Designing a minibinder for bacterial ribonuclease P protein

The target is the protein component of bacterial ribonuclease P, the enzyme that trims precursor tRNAs. The site is an arginine-rich surface spanning helices, strands and loops, and the binder is a 94-residue helical protein.

Target: MRFRPEQHLRRQDEIRVVRTEGRRFDARSFTAWWRPIPADPVTPRSLPRACVIASTAAVGNAVHRNRAKRRLRELFRAHQKQLPAQCDYLLIARAAMTQRPFPELEKNFLAACTQISAAVAKLPHG

Starting binder: DKELLKLAKEFAKAAKGLSKKTREFVEIKVDIVIDAILDAKEDGGSEEDREFAAGFVKGFREDLPNFSDDKKFQKEIKKLLKKFEKIIEKLANQ

Predicted complex (target, then binder):
């Protein structure tokens, strides 16, 4: 499964609004900000969009920063169907993303998928 | 980059003593700006990448009243944001 270009949250106004209007989930190895997007019956979304960054305080240098971002992008690519598709995501890699075994990071990511999905299921329907 | 890390500490210091919500706001906004600056630096400091990073600085400035009415805090953050702008401008010369 690919992390397609149209799934990259690239517009700064869209990234900004995820942080200012979104909800926070602490997944230990990363922080997830997520924001439900109003449904558009003309162009419904089948896949989530994400912006991935690295926490400055957590990663220390450029090599570790880029590895943390790549690992978090890989987790998003691999598990994106377990995230609500009608949301935008800002994912912030922490130091653990470079330090912990990948299976542990995968467990953290899947736990976030479960918790966010549960939270979305509790949202009011029109 | 040592300059960006030092600046991040200055932002955190400016928010010290304010609510947890305000401190988290500052931390995340700084992380977003620094990440954009570092991406721009890696990509050669193109005008497009510099403008993208500058947009987050502008957004940070515009969002300040939403997270605190403290005028001293707002003034300090605005001073620090000018330092980010200067760093972004320097990328044009690398």
């Amino acid at each position: 499964m690919r992390f397609r270009p149209e799934q990259h949250l690239r517009r700064q106004d869209e990234i900004r609004v995820v942080r200012t209007e979104g909800r926070r989930f602490d997944a230990r190895s990363f922080t997830a900000w997520w924001r439900p997007i109003p449904a558009d019956p003309v162009t419904p979304r089948s896949l989530p969009r994400a912006c991935v960054i690295a926490s400055t305080a957590a990663v220390g240098n450029a090599v570790h920063r880029n590895r943390a971002k790549r690992r978090l992008r890989e987790l998003f690519r691999a598990h994106q169907k377990q995230l609500p598709a009608q949301c935008d995501y800002l994912l912030i890699a922490r130091a653990a993303m470079t330090q912990r075994p990948f299976p542990e990071l995968e467990k953290n990511f899947l736990a976030a998928c479960t918790q966010i999905s549960a939270a979305v299921a509790k949202l009011p329907h029109g | 980059d040592k300059e960006l890390l030092k600046l991040a500490k200055e932002f955190a210091k400016a928010a010290k003593g304010l609510s947890k919500k305000t401190r988290e706001f500052v931390e995340i906004k700084v992380d977003i700006v620094i990440d954009a600056i570092l991406d721009a630096k890696e990509d050669g400091g193109s005008e497009e990448d510099r403008e993208f990073a500058a947009g987050f600085v502008k957004g940070f400035r515009e969002d300040l009243p939403n997270f605190s009415d403290d005028k001293k805090f707002q003034k300090e953050i605005k001073k620090l944001l000018k330092k980010f702008e200067k760093i972004i401008e320097k990328l044009a010369n690398q």

Every structure and binding effect here is computed, not measured. Substitutions are always in the binder, and each trial is compared with the template, the best design so far.

1. Changing isoleucine 32 to arginine, glutamate 42 to leucine, glutamate 51 to aspartate and phenylalanine 56 to leucine greatly reduces predicted binding. No reliable pose emerges. In the template, Ile32 grazes target Ile53 and Leu90, and Phe56 rests against target Gln12 and Ile15. A charge beside those greasy residues is one plausible cause.

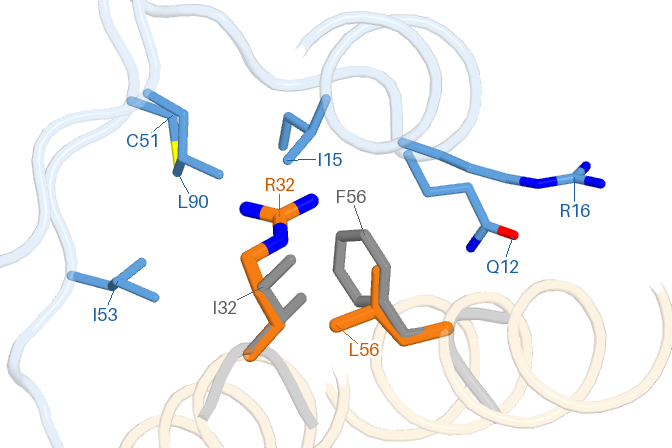
Isoleucine 32 to arginine and phenylalanine 56 to leucine, overlaid on the template pose near target Gln12, Ile15, Ile53 and Leu90, with old side chains gray, new ones orange and target residues blue. Throughout, dashed lines are the polar contacts of just the one model drawn; the text goes by what most predictions agree on, which may be fewer bonds.

2. Glutamate 24 to serine, isoleucine 28 to leucine, isoleucine 32 to alanine and aspartate 35 to arginine are together expected to hurt badly. The model cannot place this variant with confidence. Binder Asp35 forms salt bridges with target Arg65 and Lys69, so arginine probably turns attraction into repulsion.

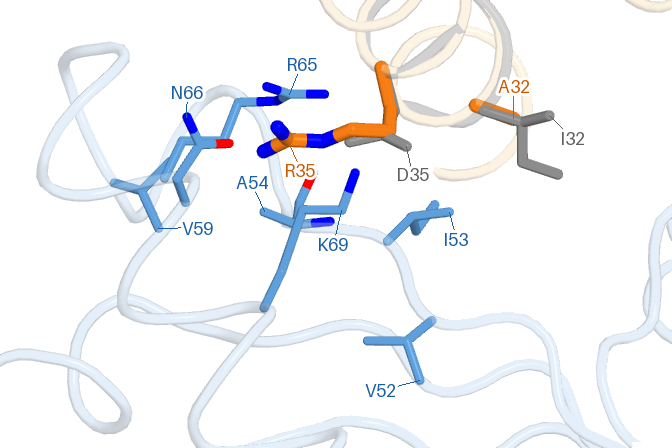
Aspartate 35 to arginine and isoleucine 32 to alanine, overlaid near target Ile53, Arg65 and Lys69.

3. With glutamate 24 to phenylalanine, valine 33 to alanine and aspartate 69 to lysine, the binder underperforms in silico. Its pose is uncertain. Glu24 only brushes target Arg19 and Arg24, and the other positions have no stable target contact, so the contacts leave this loss unexplained.

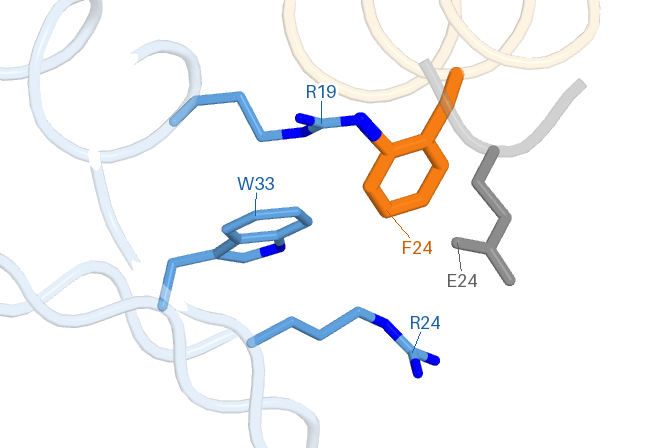
Glutamate 24 to phenylalanine, with target Arg19, Arg24 and Trp33.

4. Combining glutamate 24 to phenylalanine, isoleucine 28 to alanine and glycine 59 to asparagine improves predicted binding, and this becomes the template. Phe24 lies against target Arg24 and Trp33, both good partners for an aromatic ring. Ala28 keeps target Arg19 and Trp33 but gives up Ile92, while Asn59 hydrogen-bonds to target Arg16, which glycine hardly reaches. Phe24 also appears in trial 3, so its surroundings seem to matter.

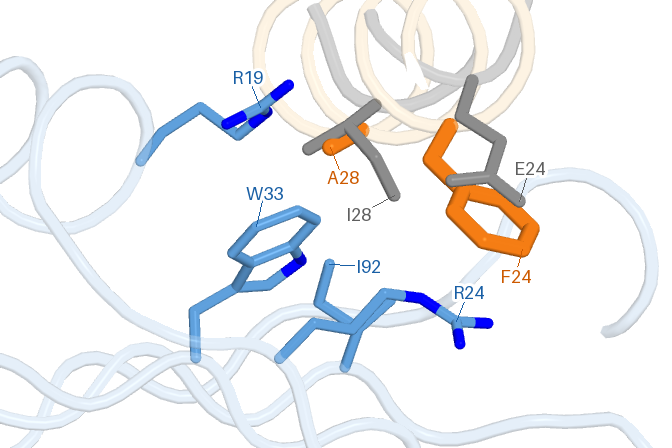
Isoleucine 28 to alanine and glutamate 24 to phenylalanine, with target Arg19, Arg24, Trp33 and Ile92.

5. Phenylalanine 52 to aspartate plus asparagine 59 to glycine is far less likely to bind, by the model. No dependable pose remains. The changes remove a ring that leans on target Gln12 and the amide that bonds to target Arg16, probably loosening the binder's third helix from the site.

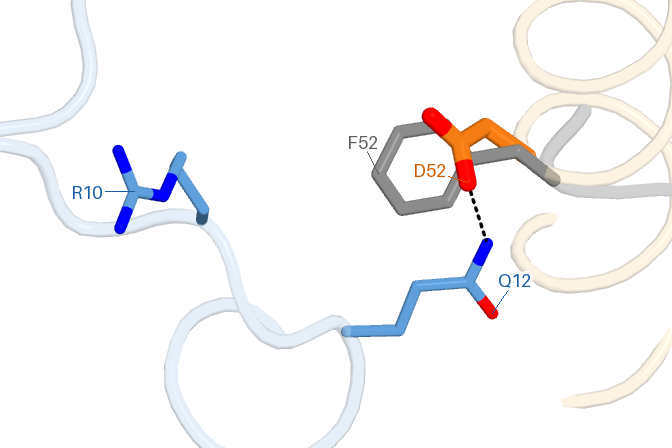
Phenylalanine 52 to aspartate, with target Arg10 and Gln12.

6. A variant with phenylalanine 25 to tyrosine, alanine 28 to asparagine and aspartate 39 to threonine is predicted to bind worse. Tyr25 stays on target Arg19, adding a backbone hydrogen bond, and Asn28 bonds to target Trp33. Thr39, however, forfeits the salt bridges to target Arg65 and Lys69, which may outweigh those gains.

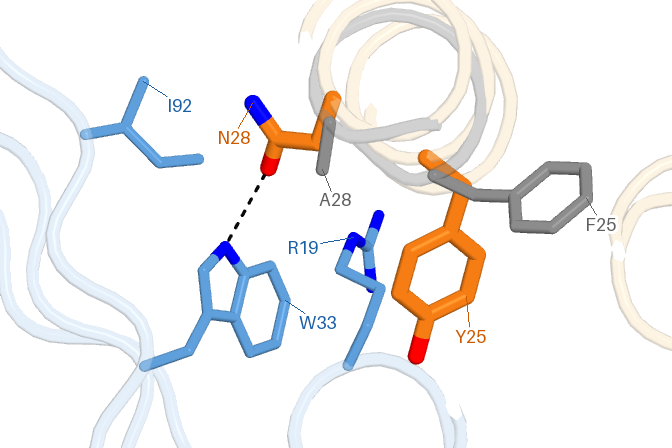
Alanine 28 to asparagine and phenylalanine 25 to tyrosine, with target Arg19, Trp33 and Ile92.

7. Predicted binding falls sharply with leucine 5 to methionine, aspartate 35 to proline and phenylalanine 67 to asparagine. Pro35 touches target Ala54 through Thr56 but makes no salt bridges, and proline tends to disrupt helices. Asn67 loses the ring's contact with target Arg19 and Thr20, and Met5 scarcely reaches target Thr56.

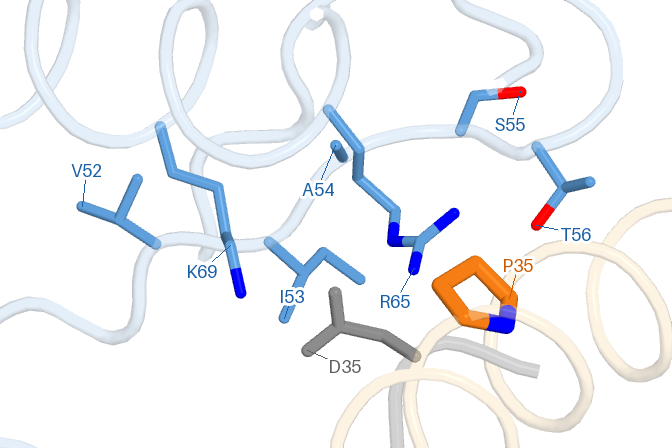
Aspartate 35 to proline, with target Ala54, Ser55, Thr56, Arg65 and Lys69.

8. Lysine 20 to glutamate with phenylalanine 24 to leucine outperforms the template in silico and replaces it. Leu24 keeps target Arg24 but loses Trp33, and position 20 has no lasting contact either way. The contacts don't explain the gain, though extra negative charge may suit this basic target.

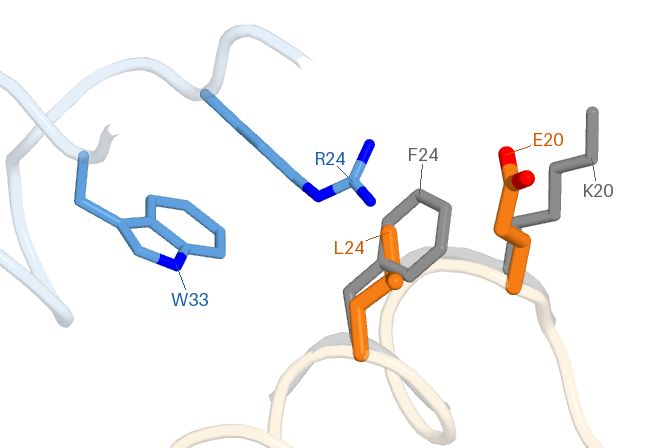
Phenylalanine 24 to leucine and lysine 20 to glutamate, with target Arg24 and Trp33.

9. Isoleucine 34 to tyrosine and glutamate 51 to arginine are jointly expected to hurt. Tyr34 retains target Thr56 and reaches Val59, but binder Leu5 loses its own contact with Thr56, perhaps crowded out. Position 51 still just skims target Gln12, now with a positive charge.

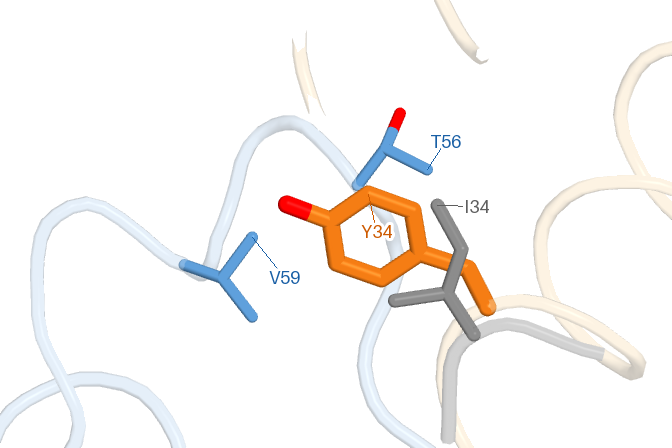
Isoleucine 34 to tyrosine, with target Thr56 and Val59.

10. Together, leucine 5 to isoleucine, lysine 29 to serine and lysine 82 to aspartate are expected to help, and all carry forward. Lys29 sits near target Arg16, like charge against like, whereas Ser29 hydrogen-bonds to target Arg19. That exchange is a reasonable explanation, since Ile5 only grazes target Thr56 and Val59, and Asp82 makes no steady contact.

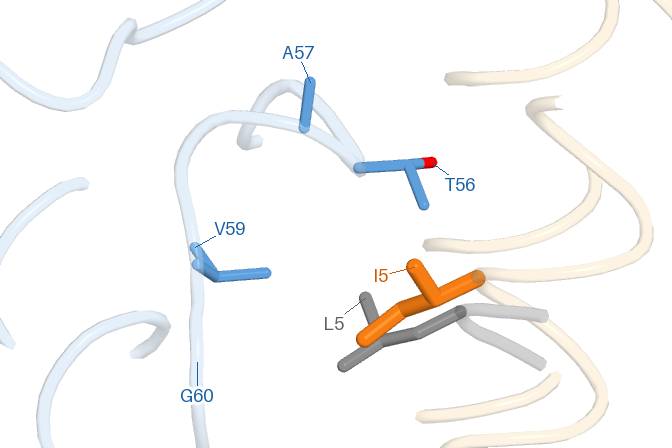
Leucine 5 to isoleucine, with target Thr56, Ala57 and Val59.

11. Leucine 24 to phenylalanine, isoleucine 32 to tryptophan, phenylalanine 56 to valine and glutamate 62 to methionine leave predicted binding about unchanged, so the template stays. Trp32 spreads onto target Gln12, Ile15 and Arg16, which the smaller Val56 largely vacates, so one ring may be covering for another. Phe24 keeps leucine's partners, while Met62 drops the salt bridge to target Arg16.

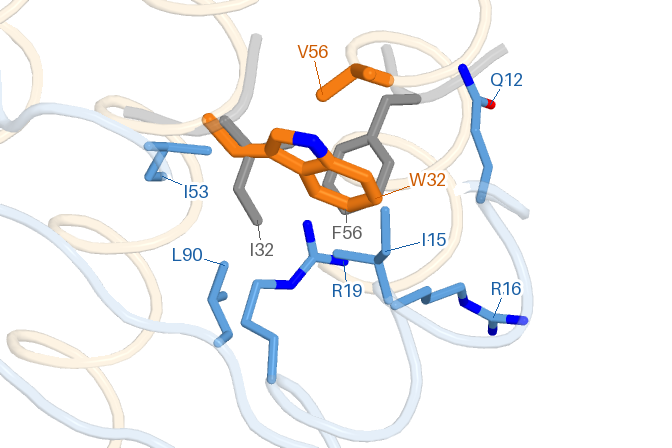
Isoleucine 32 to tryptophan and phenylalanine 56 to valine, with target Gln12, Ile15, Arg16, Arg19 and Ile53.

12. With alanine 8 to leucine, leucine 24 to isoleucine, phenylalanine 25 to isoleucine and glutamate 42 to leucine, the design is predicted to bind much worse. It also docks differently: position 8 moves from target Thr56 to Arg65, and position 24 from target Arg24 and Trp33 to Ile92. Leu42 cannot keep the salt bridge to target Arg65, which may help hold the original orientation.

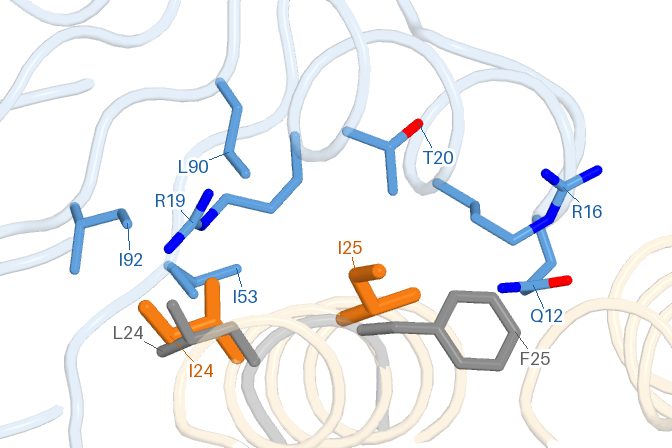
Phenylalanine 25 to isoleucine and leucine 24 to isoleucine near target Arg16, Arg19 and Ile92, with the old binder overlaid on the new pose.

13. Leucine 18 to lysine, leucine 24 to phenylalanine, leucine 38 to alanine and aspartate 43 to asparagine make binding more likely, by the model, giving a new template. Phe24 still meets target Arg24 and Trp33, Ala38 still meets target Arg65, and positions 18 and 43 have no regular partners. The gain may come from subtle reseating, as binder Glu27 now pairs with target Arg24 and binder Asp31 hydrogen-bonds to target Ser55.

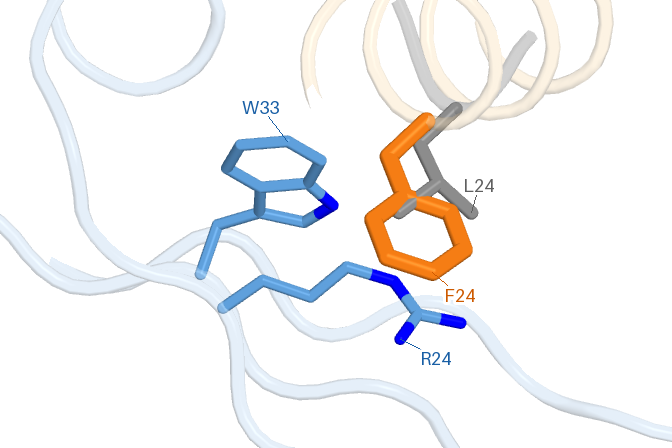
Leucine 24 to phenylalanine, with target Arg24 and Trp33.

14. Serine 29 to tryptophan, isoleucine 34 to serine and phenylalanine 60 to glutamate underperform severely in silico. The model finds no convincing pose. Likely costs include Ser29's hydrogen bond to target Arg19 and Ile34's packing against target Ser55 and Thr56. Phe60 hardly meets the target but may support the binder's fold.

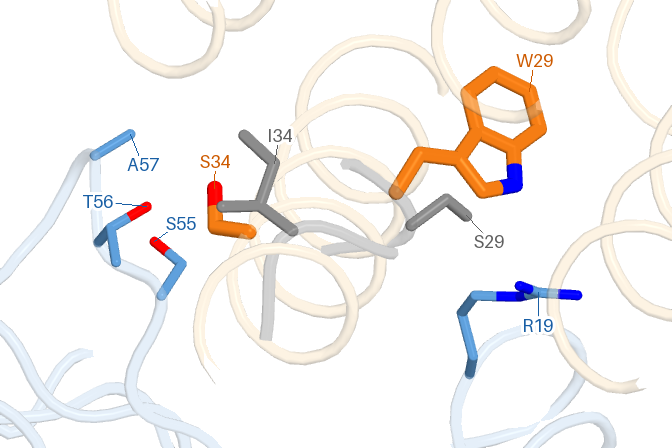
Isoleucine 34 to serine and serine 29 to tryptophan, overlaid near target Arg19, Ser55 and Thr56.

15. Predicted binding is greatly reduced by isoleucine 32 to threonine, aspartate 35 to arginine and phenylalanine 67 to tyrosine. The complex has no trustworthy pose. As in trial 2, Arg35 would face target Arg65 and Lys69 while position 32 offers less hydrophobic surface to target Ile53, so the effects cannot be separated.

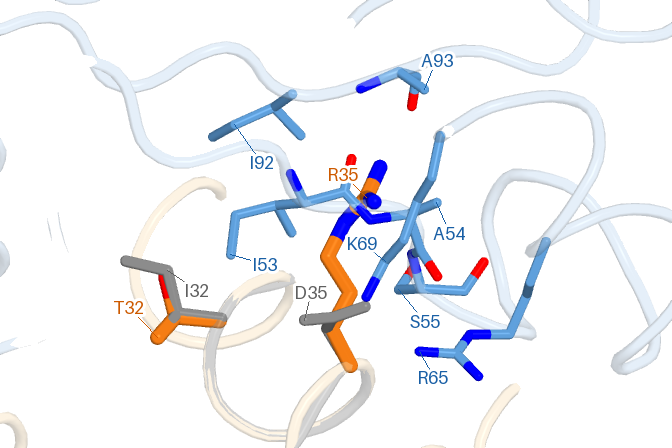
Aspartate 35 to arginine and isoleucine 32 to threonine, overlaid near target Ile53, Arg65 and Lys69.

16. Glutamate 27 to aspartate, phenylalanine 56 to tyrosine, asparagine 59 to tyrosine and glutamate 62 to isoleucine are expected to hurt as a set. Both tyrosines touch target Arg16, but its hydrogen bond from Asn59 and salt bridge from Glu62 disappear. The shorter Asp27 misses target Arg24. Added bulk seems a poor trade for these polar contacts.

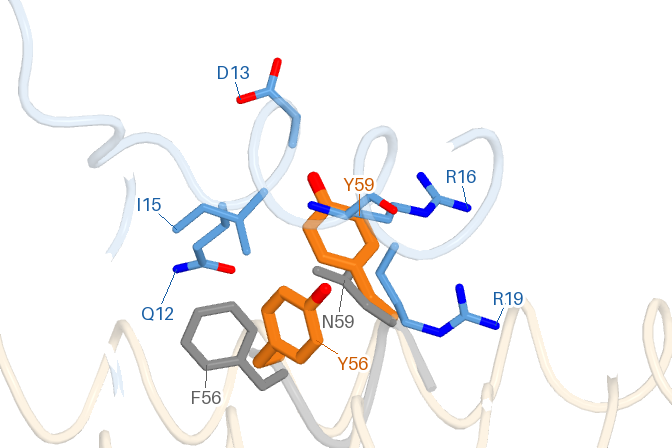
Phenylalanine 56 to tyrosine and asparagine 59 to tyrosine, with target Gln12, Asp13, Ile15 and Arg16.

17. The combination of aspartate 35 to tyrosine, aspartate 39 to asparagine, phenylalanine 52 to tyrosine and glutamate 62 to serine is predicted to bind worse. Tyr35 covers target Ile53 through Ser55, Asn39 hydrogen-bonds to target Arg65, and Tyr52 bonds to the backbone of target Arg10. These apparently cannot repay the lost salt bridges to target Arg16, Arg65 and Lys69.

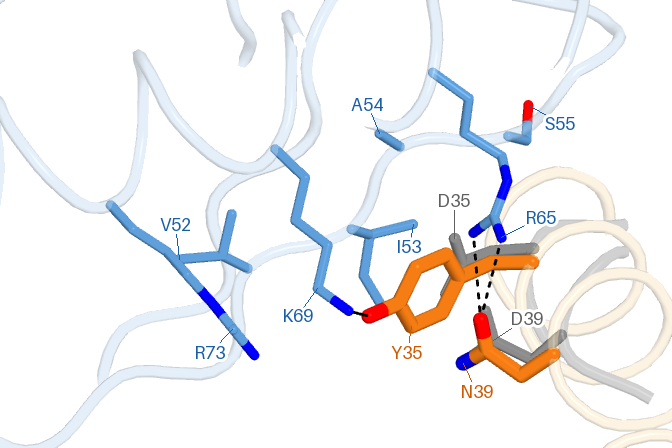
Aspartate 35 to tyrosine and aspartate 39 to asparagine, with target Ile53, Ser55, Arg65 and Lys69.

18. Serine 29 to isoleucine with glutamate 62 to arginine is much less likely to bind, by the model. Ile29 loses contact with target Arg19, and Arg62 puts a positive charge beside target Arg16. Uncharged residues at position 62 accompany milder outcomes, suggesting that repulsion costs more than simply losing the salt bridge.

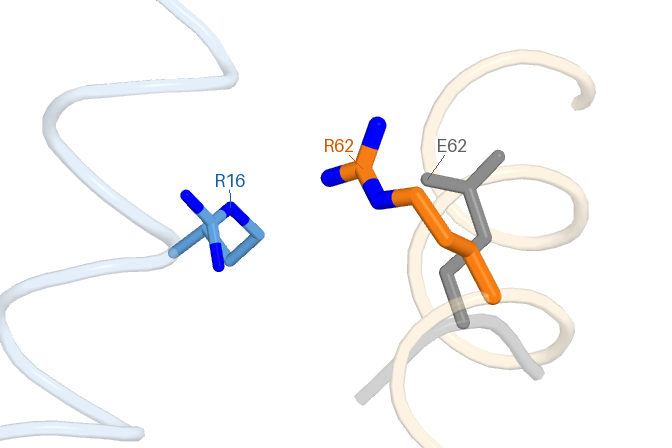
Glutamate 62 to arginine, with target Arg16.

The best design is that of trial 13, which builds on trials 4, 8 and 10. It is predicted to bind far better than the start, with a confidently modelled interface.

Final binder: DKELIKLAKEFAKAAKGKSEKTRFFVEASVDIVIDAIADAKENGGSEEDREFAAGFVKNFREDLPNFSDDKKFQKEIKKLLDKFEKIIEKLANQ

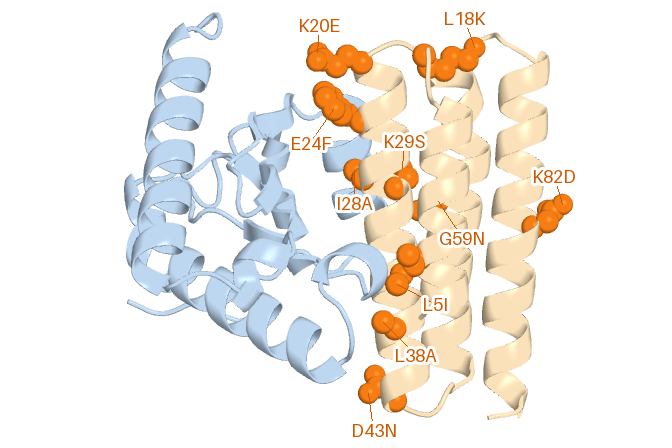
The final complex, with the target pale blue, the binder pale orange and side chains that differ from the start as orange spheres.

The predictions favor acidic residues on the binder's second and third helices, facing the target's positive charges. Asp35 and Asp39 pair with target Arg65 and Lys69, Glu42 with Arg65, Glu27 with Arg24, and Glu62 and Asp63 with Arg16. Small polar residues add hydrogen bonds, Ser29 to target Arg19 and Asn59 to target Arg16.

Between these, the model favors hydrophobic packing: phenylalanine or leucine at 24 by target Arg24 and Trp33, Ile32 on target Ile53, Ile34 on target Thr56, and Phe52 and Phe56 around target Gln12. Alanine suffices at 28 and 38. The things to avoid appear to be positive charge at 35 or 62, proline at 35, small or charged residues at 32, and exchanging the acids at 35 and 39 for neutral contacts. Since every trial combines substitutions, each preference remains an inference.